The target was the universal stress protein UspA from Halobacteria.

Target sequence: MRYLAATDGDQTNEVLLEYLEPRLRPADTVHVVQSFEGQGEAAVVEEDSDKYVRGREALDGLAERLGESADVRTHQLARGNEPHEDVLQFAHEHDVDEIVLGIRQRPGTKRALFGSTAEAVLQGADRPVVALPLPDS

Starting minibinder sequence: GVVYEDPDDPDGVFVVDAHPEYGRALAEGDEEAVERFDEEHRNDPVLLVPVGRDEDGRTYVAVVILDEENLAAYLEDPRAFAARFRR

A model of the two together, with the target as the first chain:
């Protein structure tokens, strides 16, 4: 299978590992995508900024762990898009089989709480979306 | 399946159809059964399938818990499995 794994930080990376590591096969491909929110037509992310550097280090760490099981590629996207636009566009461009993203659980009512990014991805998705519950503190 | 609208989240509407007993427990207000299922599946991945939109543009979403049985079926043919819920 070809996966798109969207991440915004260490908590999401942890659940991505827990979901993917036991399931990946050598023929699988995982695209780990970090999207930097844009301001319309253009977004500028300084490659030496703390956010970019920390994100790169986290992606590299995740890719090292999953890379023992499958072909893992990492991407930091600064295309001037909202995060959901990057996810949907990338998923189409690479013909992924599954989009994987993290969601915050809401205690006491529903098991899933959509953030604005997850909701927007679902509105545009033409392929399976798997949501991984993020841990509470 | 069971159709559920969350009155506390006016921007979202959920359809729960992964476990008929869970959907029934939600519809009947059987809080003990709901809590048991939530605890049992709290770390399970969730397949989200858009199934439609209302007149206000809110997206109805089938929420499918990928427990061990569902996950095995899903991985065999992900698109065919998800298509079962798009009705």
């Amino acid at each position: 299978m070809r996966y798109l794994a969207a991440t915004d930080g260490d908590q999401t990376n942890e659940v991505l590992l827990e979901y993917l590591e036991p399931r990946l096969r050598p023929a699988d491909t995982v695209h780990v995508v970090q999207s930097f929110e844009g301001q319309g037509e253009a977004a500028v992310v300084e490659e030496d900024s703390d956010k970019y550097v920390r994100g790169r280090e986290a992606l590299d760490g995740l890719a090292e762990r999953l890379g023992e099981s499958a072909d893992v590629r990492t991407h930091q996207l600064a295309r001037g898009n909202e995060p959901h636009e990057d996810v949907l566009q990338f998923a189409h461009e690479h013909d992924v089989d599954e989009i994987v993203l993290g969601i915050r659980q809401r205690p006491g009512t529903k098991r899933a709480l959509f953030g604005s990014t997850a909701e927007a991805v679902l509105q545009g998705a033409d392929r399976p979306v798997v949501a991984l519950p993020l841990p509470d503190s | 399946g069971v159709v559920y609208e969350d009155p506390d989240d006016p921007d979202g509407v959920f359809v729960v159809d992964a476990h008929p007993e869970y959907g029934r427990a939600l519809a009947e207000g059987d809080e003990e059964a709901v809590e048991r299922f939530d605890e049992e599946h709290r770390n399970d991945p969730v397949l989200l399938v858009p199934v439609g939109r209302d007149e206000d543009g809110r997206t109805y979403v089938a929420v499918v818990i990928l427990d061990e049985e569902n996950l095995a079926a899903y991985l065999e043919d992900p698109r065919a499995f998800a298509a079962r819920f798009r009705r």

All structures and changes in binding described here were predicted by computation, and none was measured.

In the first round, introducing His41 to Tyr in the binder's second helix was predicted to leave binding intact. Neither ring made a lasting contact with the target. Elsewhere, the salt bridge between binder Asp38 and target Arg111 disappeared at no evident cost. The starting design remained the parent, the best design so far and the basis for the next variant.

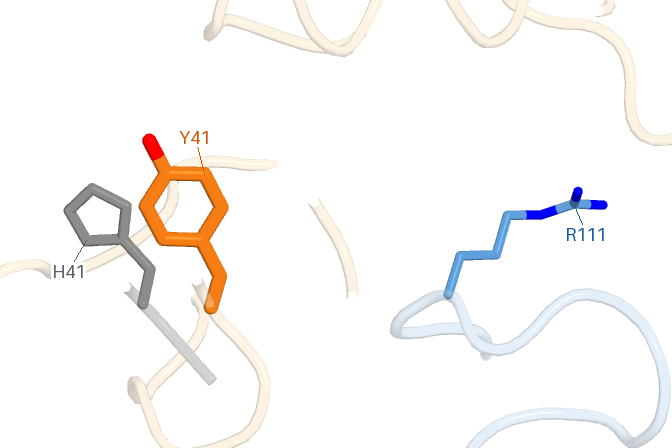
His41 to Tyr is shown near target Arg111, with the old side chain in gray, the new one in orange and the target in blue. Dashes in these pictures mark polar contacts in a single prediction; the text goes by what most predictions agree on, which may be fewer bonds.

Were Phe14 to Met adopted in the binder's second strand, the target was expected to be held equally tightly. The phenylalanine had rested against target Phe114, whereas methionine found no regular partner. That aromatic pairing therefore seemed to contribute little, and the parent was retained.

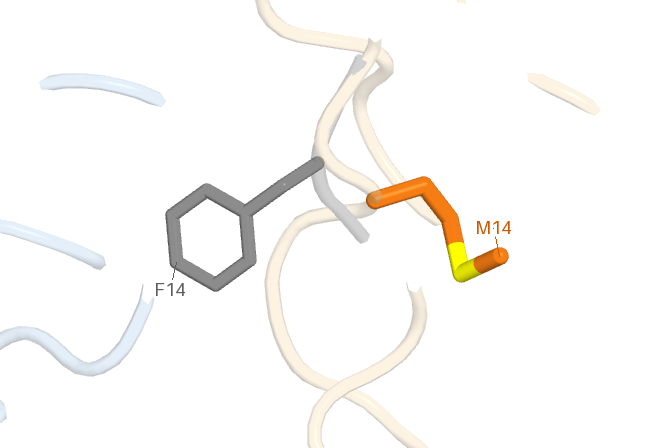
Phe14 to Met is shown with the old binder laid onto the new pose and no target residue near enough to draw.

When introduced into a binder loop, Asp6 to Met had no appreciable effect on predicted binding. The aspartate's contact with target Lys110 was lost and the binder shifted. Binder Val13 and Pro50 reached target Gln123 and Ala125, respectively, while contacts with target Arg111, Pro128 and Ala131 lapsed. Gains and losses may have balanced, and the substitution was not kept.

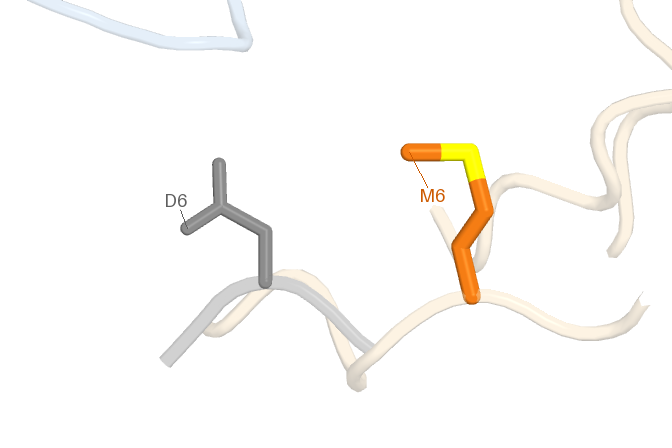
Asp6 to Met is shown with the old binder superimposed on the new pose and no target residue within drawing range.

Swapping in Arg79 to Leu, in the binder's fourth helix, gave a design modelled to bind much like the parent. Leucine preserved the contact with target Pro128 and removed a positive charge from beside target Arg127. Relieving such a repulsion can help, but water may already have screened this one, and binder Tyr74 also lost touch with target Pro128. The arginine stayed.

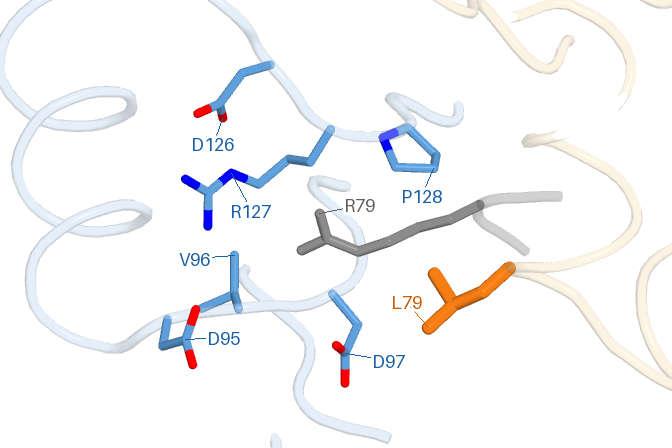
Arg79 to Leu is shown among target residues including Asp97, Arg127 and Pro128.

Introducing Phe37 to Tyr in the binder's second helix left computed binding about the same. Neither residue engaged the target consistently, so the added hydroxyl apparently had nothing to recognize. Binder Val61 lost its contact with target Leu122 without an evident penalty, and the parent was unchanged.

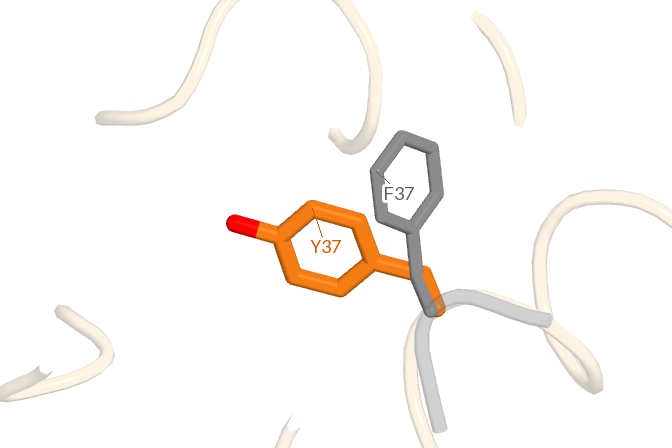
Phe37 to Tyr is shown with the old binder overlaid on the new pose and no target residue close enough to appear.

With Asp6 to Pro adopted in the binder, the predicted hold on the target was as tight as before. Like methionine, proline gave up the loop's contact with target Lys110, and this time binder Leu26 met target Arg111. Tolerance of two such different replacements suggested that the aspartate was dispensable, though neither was carried forward.

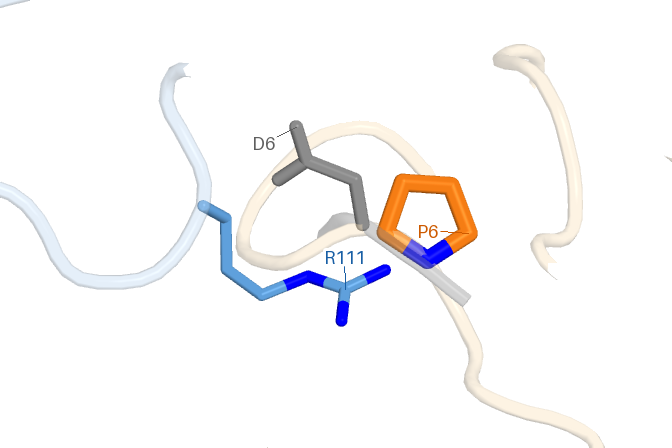
Asp6 to Pro is shown with target Arg111, the old binder laid onto the new pose.

When introduced into the binder's second strand, Gly12 to Phe greatly improved predicted binding. Glycine, lacking a side chain, had made no stable contact. The new ring lay against target Phe114 and against Glu119, Leu122 and Gln123 of a target helix. The pose shifted, and binder Asp11 gained a hydrogen bond to target Gln123, while binder Leu48 and Tyr74 surrendered some packing. Burial of nonpolar surface beneath the ring probably outweighed those losses. This variant became the parent.

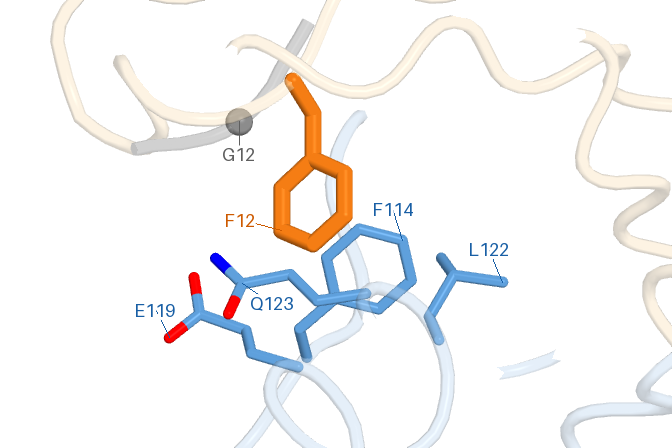
Gly12 to Phe is shown with target Phe114, Glu119, Leu122 and Gln123, the old binder laid onto the new pose.

Swapping in Pro50 to Trp, in the binder's third strand, produced a far weaker binder by prediction. Proline had touched target Ala125, whereas tryptophan lay against target Leu122 and Gln123, which binder Phe12 already covered. The binder moved, losing the hydrogen bond from its Asp11 and the packing of its Leu48 against target Val129. The bulky indole plausibly crowded an occupied surface, and proline was kept.

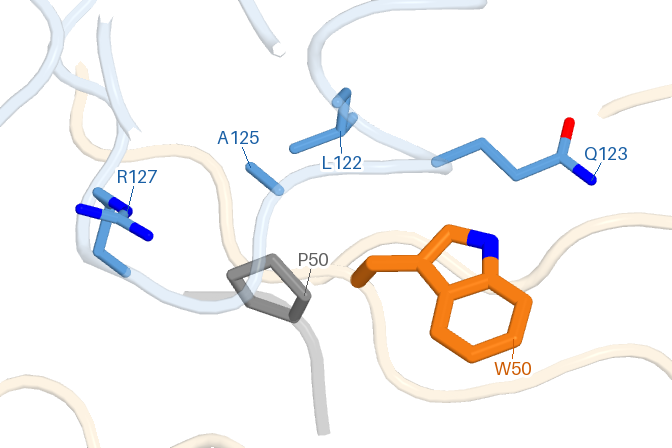
Pro50 to Trp is shown with target Leu122, Gln123, Ala125 and Arg127.

Introducing Leu75 to Ala in the binder's third helix was predicted to raise binding. Alanine still touched target Arg23, and its backbone now formed a hydrogen bond with target Arg25. Binder Leu71 also reached target Tyr19, although binder Leu66 parted from target Val130. The smaller side chain may have let the helix settle more closely against the target. This design became the new parent.

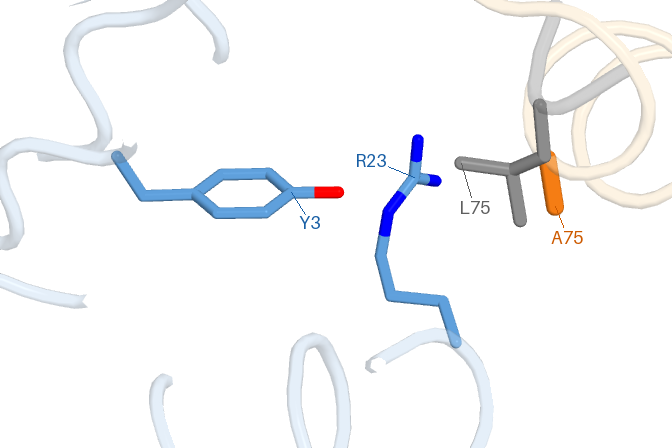
Leu75 to Ala is shown with target Tyr3 and Arg23.

Were Phe12 to Pro, Asn43 to Leu and Leu48 to Val adopted together, the binder was expected to hold the target far more weakly. Binder Pro12 only grazed target Gln123, abandoning the ring's contacts with target Glu119 and Leu122. Binder Val48 kept the backbone hydrogen bond to target Val129 and the contact with target Leu122, but no longer nestled against target Phe114 or Val129. Binder position 43 remained marginal beside target Pro133. Lost nonpolar packing was the likely cause, perhaps compounded by proline's poor fit in a strand, but the blame could not be divided. The set was discarded.

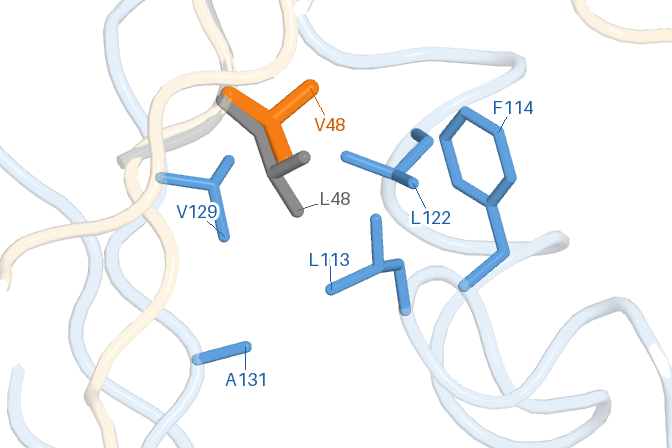
Leu48 to Val is shown with target Leu113, Phe114, Leu122, Val129 and Ala131.

When introduced together into the binder, Asp9 to Tyr, Asp44 to Ser and Val64 to Ile made little difference to modelled binding. In its loop, binder Asp9 had placed a negative charge near target Glu119. Tyrosine removed that charge, touched target Leu113 and Glu119, and formed a hydrogen bond to the backbone of target Phe114. Binder position 44 still only brushed target Pro133, and position 64 had no settled partner. The contacts did not explain the absence of a gain, and the parent stood.

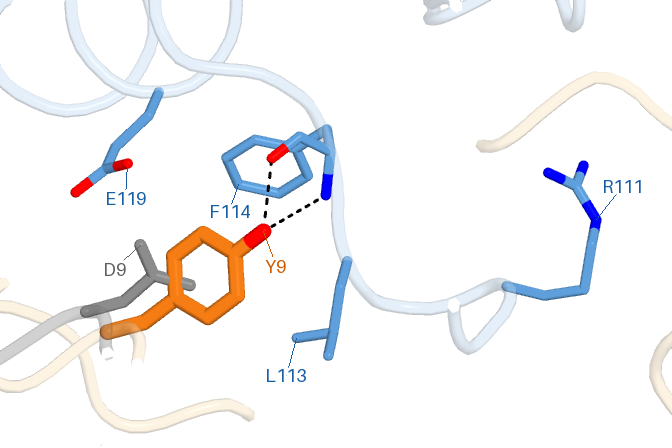
Asp9 to Tyr is shown with target Arg111, Leu113, Phe114 and Glu119.

Swapping in Asp9 to Tyr, Asp11 to Asn and Val63 to Pro gave a binder predicted to match the parent. Binder Tyr9 again replaced the charge beside target Glu119, here forming hydrogen bonds to the backbone of target Leu113 and Phe114. Binder Asn11 touched target Gln123 as the aspartate had, and binder position 63 stayed out of regular contact. Proline there might have strained the fourth strand and masked a benefit, but this was not tested separately. None of the three was kept.

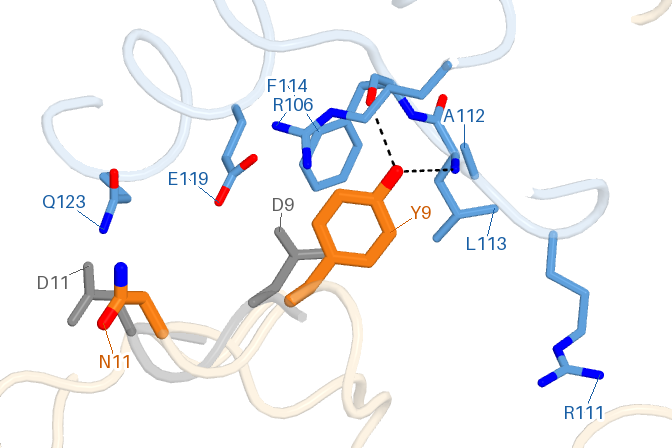
Asp9 to Tyr and Asp11 to Asn are shown among target residues including Leu113, Phe114, Glu119 and Gln123.

Introducing Leu26 to Trp in the binder's first helix lowered predicted binding. Leucine had made no persistent contact in the parent, while tryptophan reached target Lys110, as did binder Asp6. These added contacts with a target loop did not account for the decline, a reminder that touching more of a target need not help. Leucine was retained.

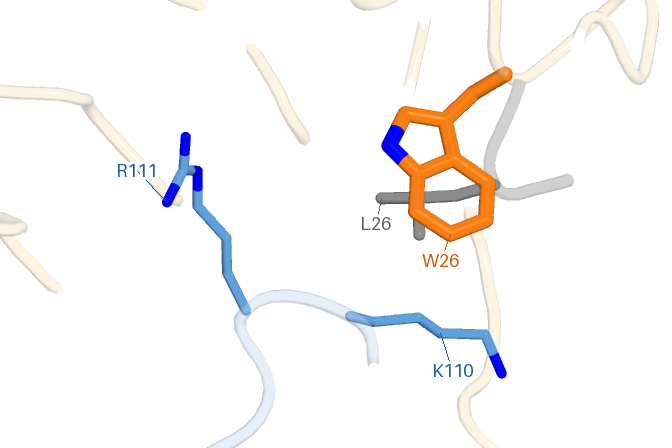
Leu26 to Trp is shown with target Lys110 and Arg111.

With Tyr22 to Thr, Arg42 to Ser and Val46 to Ile adopted, the binder was computed to hold the target more weakly. In its loop, binder Arg42 had made a salt bridge with target Asp136 and a backbone hydrogen bond to target Gln105, whereas serine merely skimmed target Pro133. Binder Thr22 lost the tyrosine's faint contacts with target Lys110 and Arg111, and binder Ile46 preserved the backbone pairing with target Ala131. Loss of the arginine's polar contacts was a plausible cause, though no variant isolated it. The set was dropped.

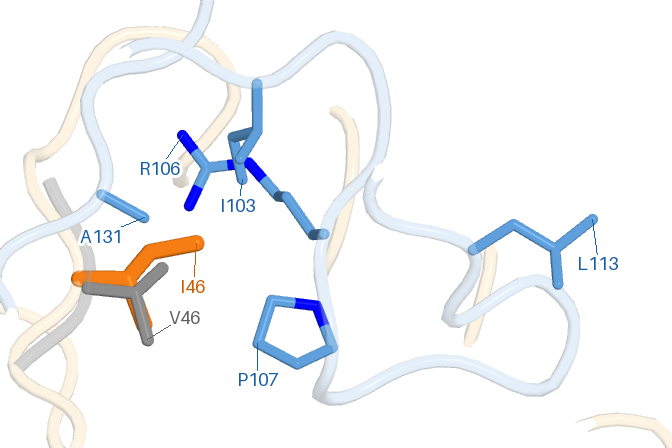
Val46 to Ile is shown among target residues including Ile103, Leu113 and Ala131.

When introduced together into the binder, Asp9 to Tyr, Val16 to Phe and Thr59 to Leu improved predicted binding. Binder Tyr9 again exchanged a like-charge pairing for contacts with target Leu113 and Glu119 and a hydrogen bond to the backbone of target Phe114. In the binder's fourth strand, Leu59 settled against target Leu122, which threonine had scarcely reached. Binder position 16 had no consistent target contact before or after.

Elsewhere, binder Tyr22 gained a hydrogen bond to the backbone of target Arg111 and binder Arg53 gained one to target Gln123, while binder Pro50 left target Ala125. Because Tyr9 had brought no net gain in other company, the added nonpolar contact of Leu59 was an attractive explanation, but the credit belonged to the set. All three substitutions passed into the parent.

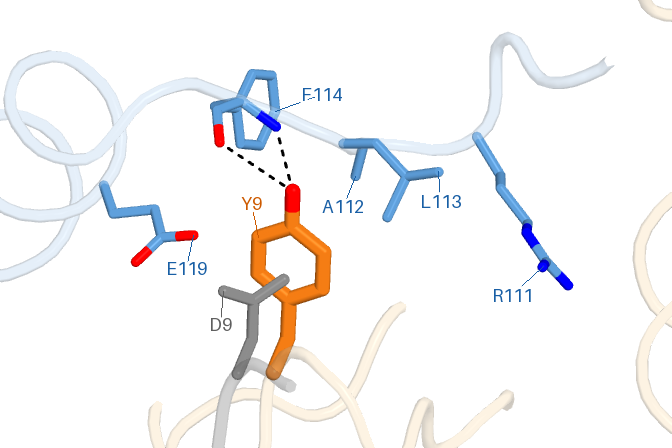
Asp9 to Tyr is shown with target Arg111, Ala112, Leu113, Phe114 and Glu119.

Swapping in Val46 to Met, in the binder's third strand, left a design expected to bind like the parent. Methionine kept the backbone hydrogen bond to target Ala131 and added packing against target Leu113 and Ala131, but binder Tyr22 lost its hydrogen bond to target Arg111. The changes may have offset one another, and valine stayed.

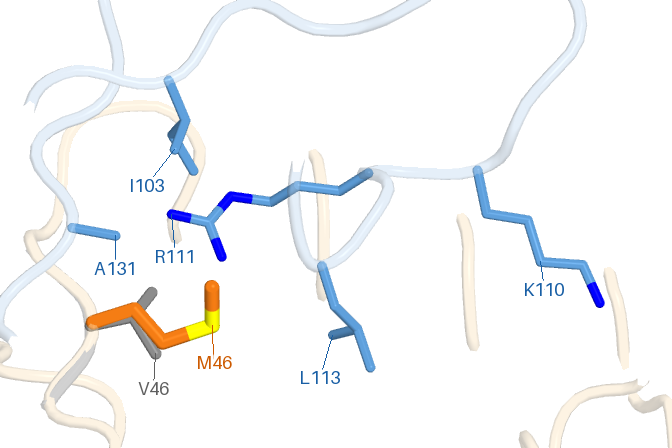
Val46 to Met is shown among target residues including Arg111, Leu113 and Ala131.

The best design overall came from the fifteenth round and was predicted to bind far better than the start, with a confidently modelled interface. It carried Asp9 to Tyr, Gly12 to Phe, Val16 to Phe, Thr59 to Leu and Leu75 to Ala.

Final sequence: GVVYEDPDYPDFVFVFDAHPEYGRALAEGDEEAVERFDEEHRNDPVLLVPVGRDEDGRLYVAVVILDEENLAAYAEDPRAFAARFRR

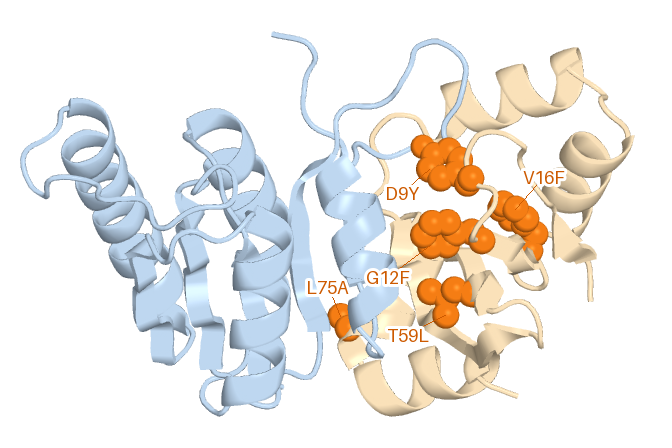
The final complex is shown with the target in pale blue, the binder in pale orange and the side chains that differ from the start as orange spheres.

Above all, the predictions favored nonpolar cover for the target surface around Phe114, Leu122 and Gln123. On the binder, this meant an aromatic ring at position 12, accompanied by leucines at 48 and 59 and a compact proline at 50. Binder positions 46 and 48 paired through their backbones with target Ala131 and Val129, and position 46 accepted methionine as readily as valine. A small side chain was preferred at binder position 75, beside target Arg23 and Arg25. Tyrosine at binder position 9 and arginine at 42 had support only from combined substitutions.

The predictions argued against tryptophan at binder positions 26 and 50, and against the combinations that shortened binder Phe12 and Leu48 or removed binder Arg42. The substitutions tried at binder positions 6, 14, 37, 41 and 79 offered no computed advantage.